# Mutating a helical minibinder against a scallop chitin-binding domain

How can a helical binder fit a surface where greasy and polar groups lie side by side? The target, a chitin-binding type-2 domain-containing protein from Pectinidae (scallops), presents aromatic and aliphatic side chains interspersed with hydroxyls, amides and charges. A binder has to cover the nonpolar parts without leaving buried polar groups unpaired.

Target sequence: MVVLVLLFSAIFATGTPYECATNSSQNVEIGCRAYFRCLNGVGTLIDCTTINPQFVYNSAIGHCDDELNVAPPCGQQKDCTNKGDRSYADKDNSCLSYYTCNRDTFFGHNKCSPGLVFDEHLQTCNWPVNVDPPCGTHGTT

Starting design, a 75-residue minibinder: SLKKEIKKIYKKYEENKEKVKKVAKILGKSKDPKLRALAQVLPDIFKKMLKGNERKQRMLLNIAKEIFVIIEGLN

This is the structural model for those sequences.
Amino acid sequence: MVVLVLLFSAIFATGTPYECATNSSQNVEIGCRAYFRCLNGVGTLIDCTTINPQFVYNSAIGHCDDELNVAPPCGQQKDCTNKGDRSYADKDNSCLSYYTCNRDTFFGHNKCSPGLVFDEHLQTCNWPVNVDPPCGTHGTT
Amino acid sequence: SLKKEIKKIYKKYEENKEKVKKVAKILGKSKDPKLRALAQVLPDIFKKMLKGNERKQRMLLNIAKEIFVIIEGLN
Repeated sequence: MVVLVLLFSAIFATGTPYECATNSSQNVEIGCRAYFRCLNGVGTLIDCTTINPQFVYNSAIGHCDDELNVAPPCGQQKDCTNKGDRSYADKDNSCLSYYTCNRDTFFGHNKCSPGLVFDEHLQTCNWPVNVDPPCGTHGTT
Repeated sequence: SLKKEIKKIYKKYEENKEKVKKVAKILGKSKDPKLRALAQVLPDIFKKMLKGNERKQRMLLNIAKEIFVIIEGLN
């Protein structure tokens, strides 16, 4: 009885419920720093940065964890020294992710949605056909 | 600034709510589980990016901007 009450409190503090399939048990990463959890037909967006600014989703353990425990790209550190306050394509991950620098500080990685690459001109993920090489194919036909 | 970008994207969302709903239906039928999950959280992303600490707002803003890139590519 007491253990269930304590677990109940922790679960409801972290997310917004959504409807999802009751037979779905797989967590779905959203970028690096969030994931969608479906539990008993109730979906919740879990934002890892609410727990700790350095937390990302660790798919090996199925919840948020320190980014230093997570494999690239989400756990890889980048040097933001003397970089402008903007995001950069992660060329070590074929531009399928990007990292953000602010005041020489590394603000972490995010993944693009499936099918997109990071567009440094737009400063968002974009369709590869609209992104200049090397990350995209714009102008190569 | 972050505040200006959030206000701009939220205004774009409010002006395009029906398109966002239509795209959510399309993404919800995707074979890719990441796109299906994105479809389920779309309205909350736009609402929640108005609040929170800077890291949360930047994360949600980036997702919100990406949604409109997806919308434009599906036309």

This design met the target mainly through its second and third helices, and each trial mutated the best design so far. All structures and outcomes here were computed, and none rests on a binding measurement.

## Trial 1: R55Y

Binder Arg55, in helix 3, lay against target Pro53 and Phe107 and hydrogen-bonded to the Phe107 backbone. With tyrosine there, the modelled interaction got stronger, and R55Y was carried forward. Tyr55 gave up the hydrogen bond but kept both neighbors and added target Arg33 and Thr49. A flat ring probably suited the proline and phenylalanine better than a flexible, charged chain.

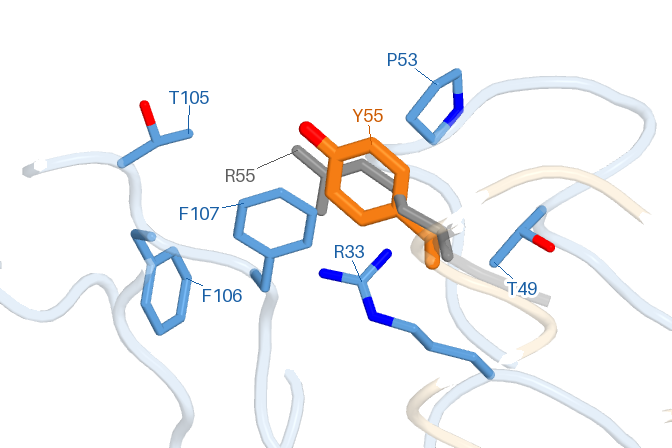
R55Y, with the old side chain in gray, the new one in orange and target residues, including Arg33, Thr49, Pro53 and Phe107, in blue. Dashes in these pictures mark polar contacts in a single prediction; the discussion ignores those that don't recur across predictions.

## Trial 2: V41A

Binder Val41, in helix 2, touched target Tyr18, Phe36 and Leu45. Shortening it to alanine weakened predicted binding, so valine stayed. Ala41 made no lasting contact with the target, suggesting that a lone methyl group could not reach this hydrophobic patch.

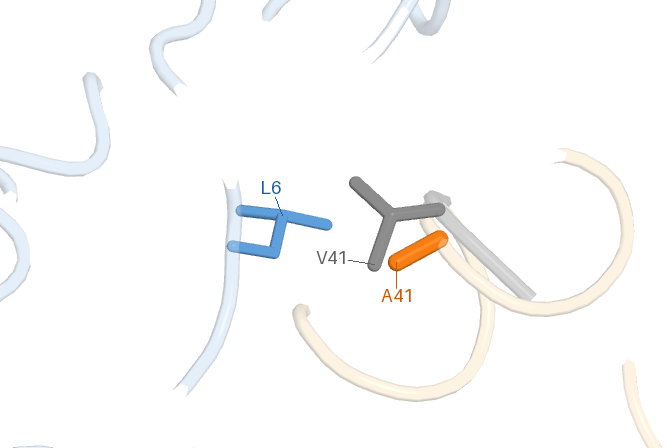
V41A, with the old binder laid onto the new pose and target Leu6 drawn.

## Trial 3: A37L

One turn earlier, binder Ala37 rested against target Val28 and Phe36. The leucine variant ranked lower and was dropped. Leu37 found no new partners, while binder Gln40 lost target Phe36 and binder Val41 lost target Leu45. The extra bulk may have nudged the helix away.

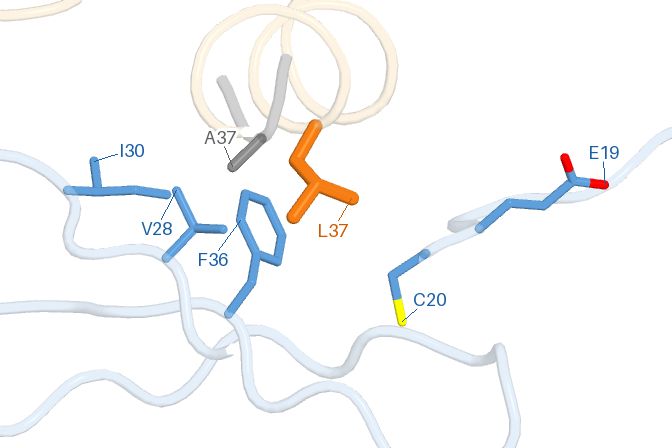
A37L beside target Val28, Ile30 and Phe36.

## Trial 4: R58F

Binder Arg58, in helix 3, contacted only target Phe107. On replacing it with phenylalanine, predicted affinity rose sharply, and R58F joined the best design so far. Phe58 touched target Thr100 and Asn102 as well as Phe107. New hydrogen bonds linked binder Asn62 to target Thr100 and Asn110, and the binder Met59 backbone to Asn110. The ring probably covered these strand residues better and settled the helix against them.

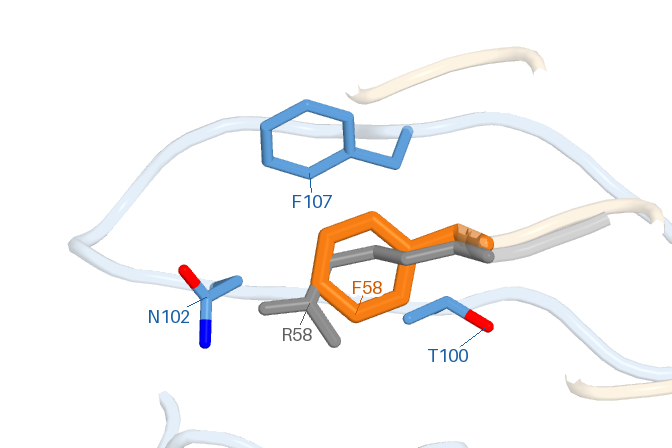
R58F with target Thr100, Asn102 and Phe107.

## Trial 5: K47L

Binder Lys47, in helix 2, only grazed target Thr14. Leucine left predicted binding essentially unchanged and was not adopted. Leu47 had no consistent partner, so its hydrophobic surface apparently had nothing to cover.

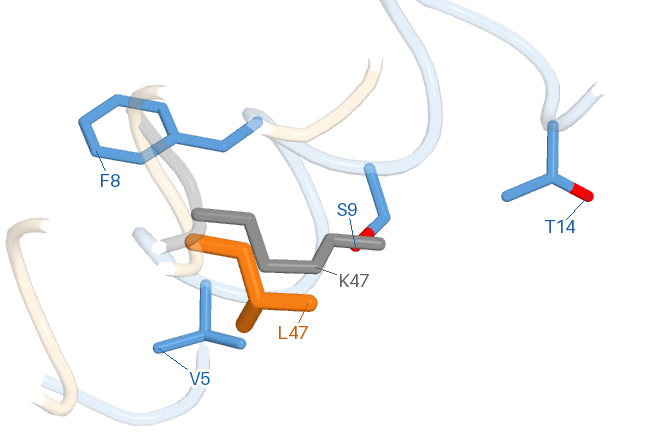
K47L near target Val5, Phe8, Ser9 and Thr14.

## Trial 6: A37W

Binder Ala37, still against target Val28 and Phe36, became tryptophan. The modelled interaction got weaker, and alanine was retained. Trp37 reached target Tyr18, Ile30, Phe36 and Leu45, but the pose shifted and binder Lys48 lost target Leu45. As with leucine, the side chain seemed too large for the existing fit.

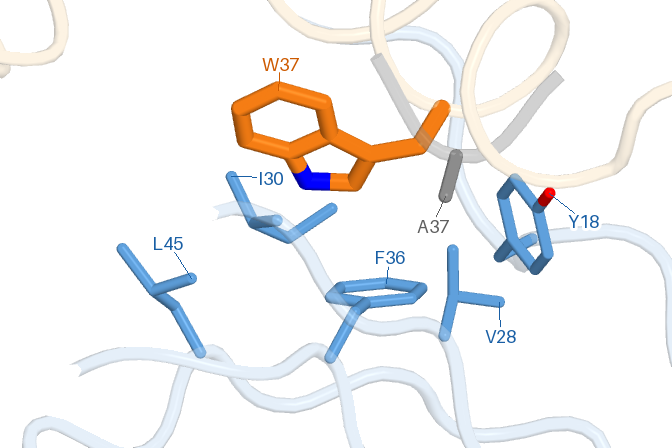
A37W among target Tyr18, Val28, Ile30, Phe36 and Leu45.

## Trial 7: F58W and E66L

Two helix 3 residues changed together. Binder Phe58 had touched target Thr100, Asn102 and Phe107. Binder Glu66 had hydrogen-bonded to target Ser113 and Thr124 and lain against Leu116 and Cys125. Predicted binding was greatly reduced, and both mutations were discarded.

Trp58 kept the old partners and added target Asp85 and Arg86. Leu66 retained Leu116, Cys125 and the backbone bond to Thr124, but could not hydrogen-bond to Ser113. Either that lost pairing or the bulkier ring could have been responsible, since neither mutation was tested alone.

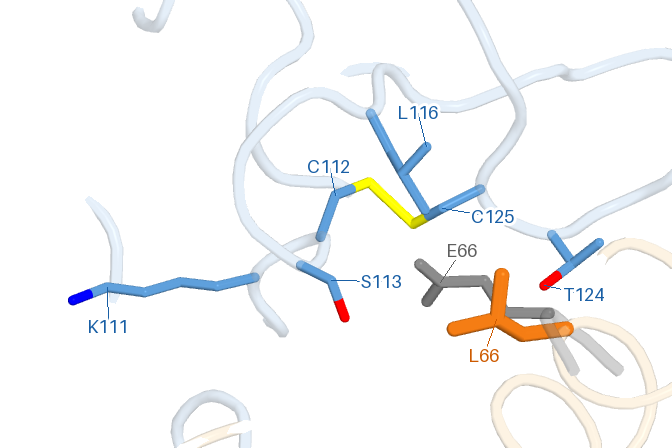
E66L with target Ser113, Leu116, Thr124 and Cys125.

## Trial 8: K34E and M59F

Binder Lys34, in helix 2, touched target Val28 and sat near the like-charged Lys111. Binder Met59, in helix 3, contacted target Gly31, Arg33 and Ala34, with a backbone hydrogen bond to Asn110. The double mutant ranked higher and became the best design so far.

Phe59 preserved those interactions and also lay against target Ile30 and Asn110, plausibly filling the space more fully. Glu34 touched target Val28 and Pro114, but traded one like-charged neighbor for another, Glu29. The gain could not be assigned to either mutation alone.

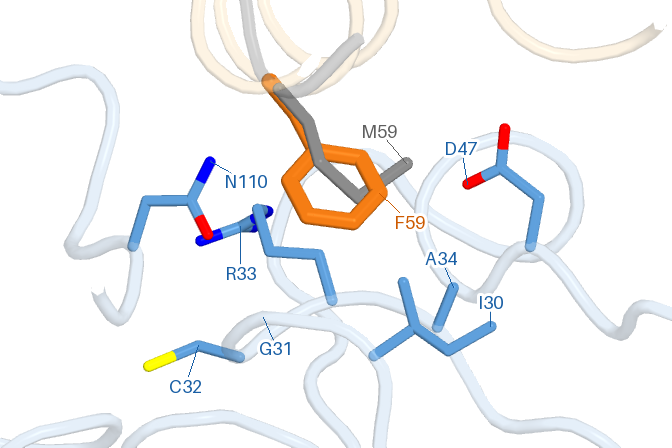
M59F with target Ile30, Gly31, Arg33, Ala34 and Asn110.

## Trial 9: F59L

Binder Phe59 spanned target Ile30, Gly31, Arg33, Ala34 and Asn110. Predicted affinity fell with leucine, so phenylalanine remained. Leu59 touched only Arg33, and the backbone bond to Asn110 disappeared. Hydrophobicity alone seemed insufficient without the ring's breadth.

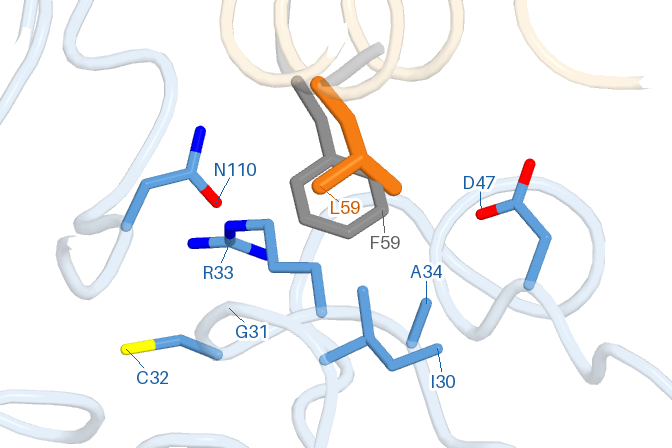
F59L with target Ile30, Gly31, Arg33, Ala34 and Asn110.

## Trial 10: L38K

Binder Leu38, in helix 2, made only glancing contact with target Ser113. With lysine, predicted binding was weaker, and the mutation was set aside. Lys38 hydrogen-bonded to Ser113 and touched target Ile30, but binder Ala37 lost target Val28 and Phe59 lost its backbone bond to target Asn110. Placing a charge beside nonpolar Ile30 may have cost more than the new bond returned.

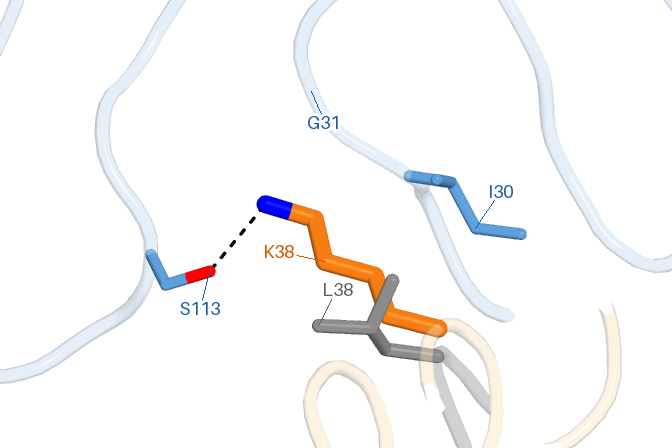
L38K near target Ile30, Gly31 and Ser113.

## Trial 11: A37W

Tryptophan was tried again in the updated binder, whose Ala37 touched target Val28, Ile30 and Phe36. This variant ranked lower and was not kept. Trp37 contacted target Tyr18, Ile30, Phe36 and Leu45, while binder Val41 lost Tyr18, Phe36 and Leu45. The indole appeared to take over its neighbor's patch.

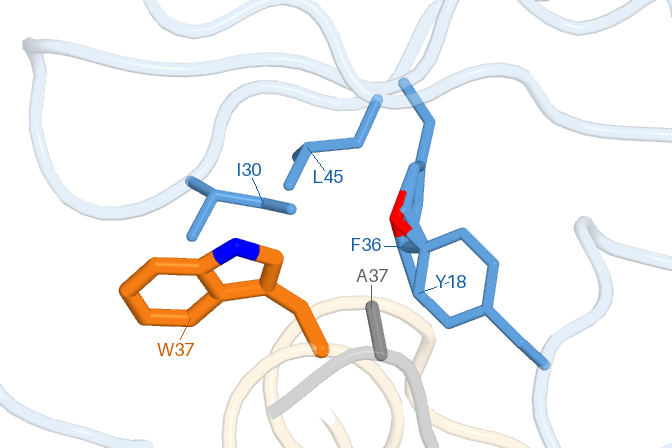
A37W, with the old binder laid onto the new pose, beside target Tyr18, Ile30, Phe36 and Leu45.

## Trial 12: K56Y

Binder Lys56, in helix 3, lay against target Thr50. Tyrosine weakened the modelled interaction, so lysine stayed. Tyr56 touched target Asp47 and Thr49 instead, and binder Asn62 lost its hydrogen bond to target Thr100. This polar, acidic spot may suit a flexible cation better than a ring.

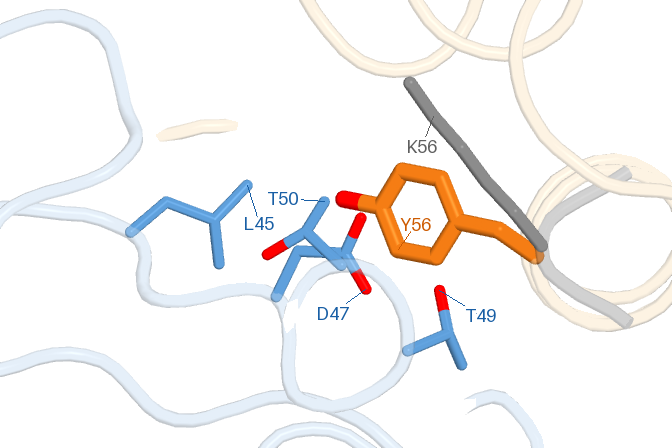
K56Y near target Asp47, Thr49 and Thr50.

## Trial 13: F59I

Binder Phe59, bridging the target's Ile30 to Ala34 stretch and Asn110, was changed to isoleucine. Predicted affinity fell steeply, and the mutation was rejected. Ile59 reached only target Arg33 and Asn110, without the backbone hydrogen bond. Like leucine, it probably covered too little. Its contacts did not explain the larger drop, though beta-branched residues tend to suit helices less well.

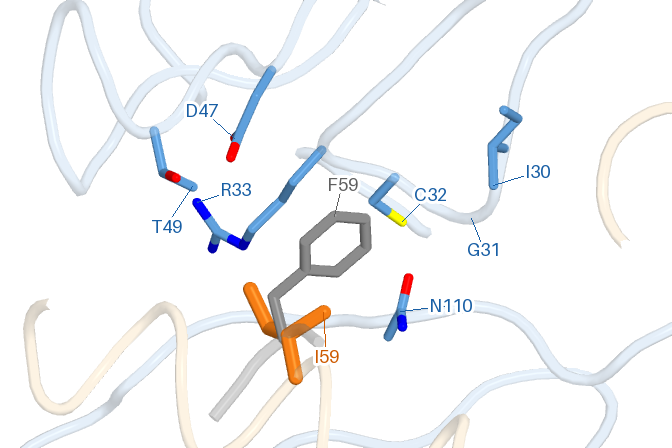
F59I with target Ile30, Gly31, Arg33 and Asn110.

## Trial 14: V69I

Binder Val69, late in helix 3, touched target Asn126 and hydrogen-bonded through its backbone to Trp127. The isoleucine variant ranked about level, and valine was retained. Ile69 kept both interactions and added target Thr124, while binder Ile70 lost Trp127. These changes may have cancelled out.

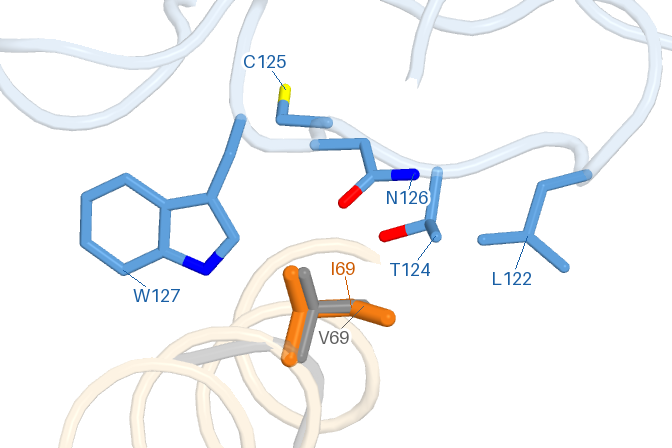
V69I beside target Thr124, Asn126 and Trp127.

## Trial 15: K48R

Binder Lys48, in helix 2, rested against target Leu45. Predicted binding was much the same with arginine, which was not carried forward. Arg48 made the same contact, suggesting that either long, basic side chain could serve.

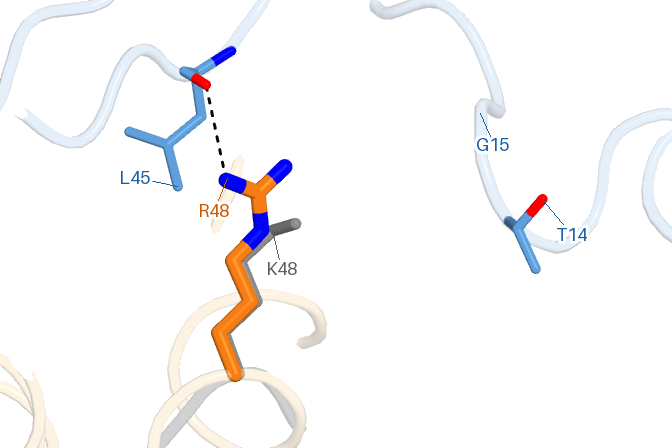
K48R near target Thr14, Gly15 and Leu45.

## Trial 16: L35F

Binder Leu35, in helix 2, contacted target Pro114. Phenylalanine left the modelled interaction about as strong as before, so leucine stayed. Phe35 added target Ser113, but binder Ala37 lost target Ile30 and binder Ile70 lost target Leu116, possibly offsetting any benefit.

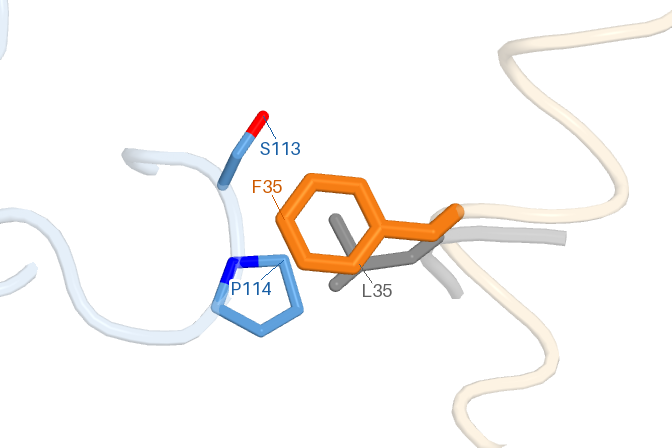
L35F against target Ser113 and Pro114.

## Trial 17: P33E

Binder Pro33, at the start of helix 2, lightly brushed target Val28. With glutamate, predicted affinity hardly moved, and proline was kept. Glu33 lay against Val28 but formed no salt bridge, so its charge apparently added little.

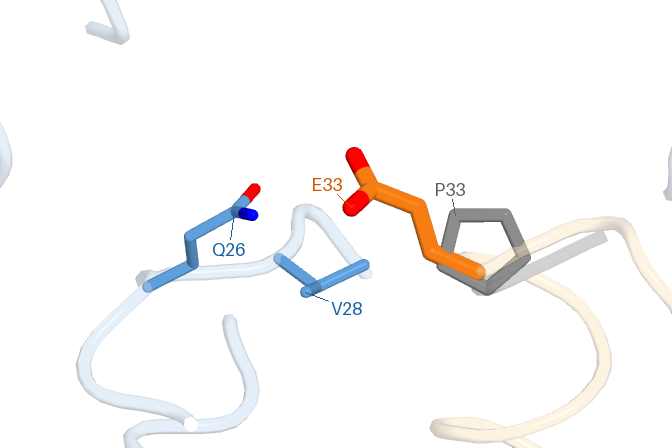
P33E near target Gln26 and Val28.

## What the predictions favor at this target

The best design overall came from trial 8. It carried K34E, R55Y, R58F and M59F, ranked far higher than the start and had a confidently predicted interface.

Final sequence: SLKKEIKKIYKKYEENKEKVKKVAKILGKSKDPELRALAQVLPDIFKKMLKGNEYKQFFLLNIAKEIFVIIEGLN

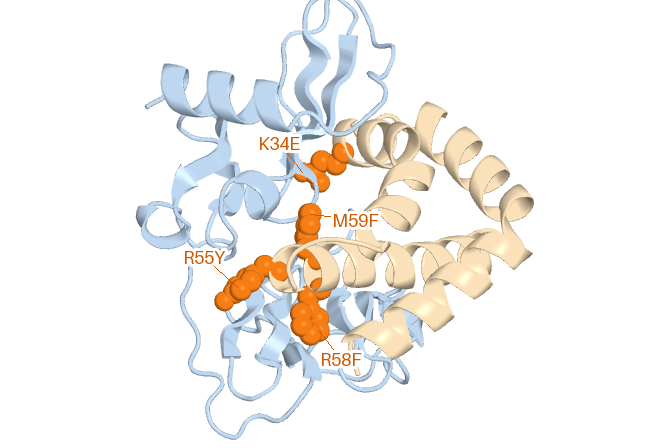
The whole final complex, with the target in pale blue, the binder in pale orange and the side chains that differ from the start as orange spheres.

The predictions favor an aromatic cluster on binder helix 3: tyrosine at 55 against target Pro53 and Phe107, phenylalanine at 58 over target Thr100, Asn102 and Phe107, and phenylalanine at 59 between target Ile30 and Asn110. Polar residues accompany it in the model, with binder Asn62 bonding to target Thr100 and binder Glu66 to target Ser113, though neither was tested alone.

On helix 2, the predictions favor a small residue at 37 and a valine-sized hydrophobe at 41, which share the target's Tyr18, Val28, Ile30, Phe36 and Leu45 patch. Binder positions 33, 35, 47, 48 and 69 tolerated the substitutions tried, without predicted gain.

The predictions argue against bulk at 37, alanine at 41, lysine at 38, tyrosine at 56, leucine or isoleucine at 59, and combining Trp58 with Leu66. Overall, they favor side chains that cover more of the target while leaving their neighbors' main contacts in place.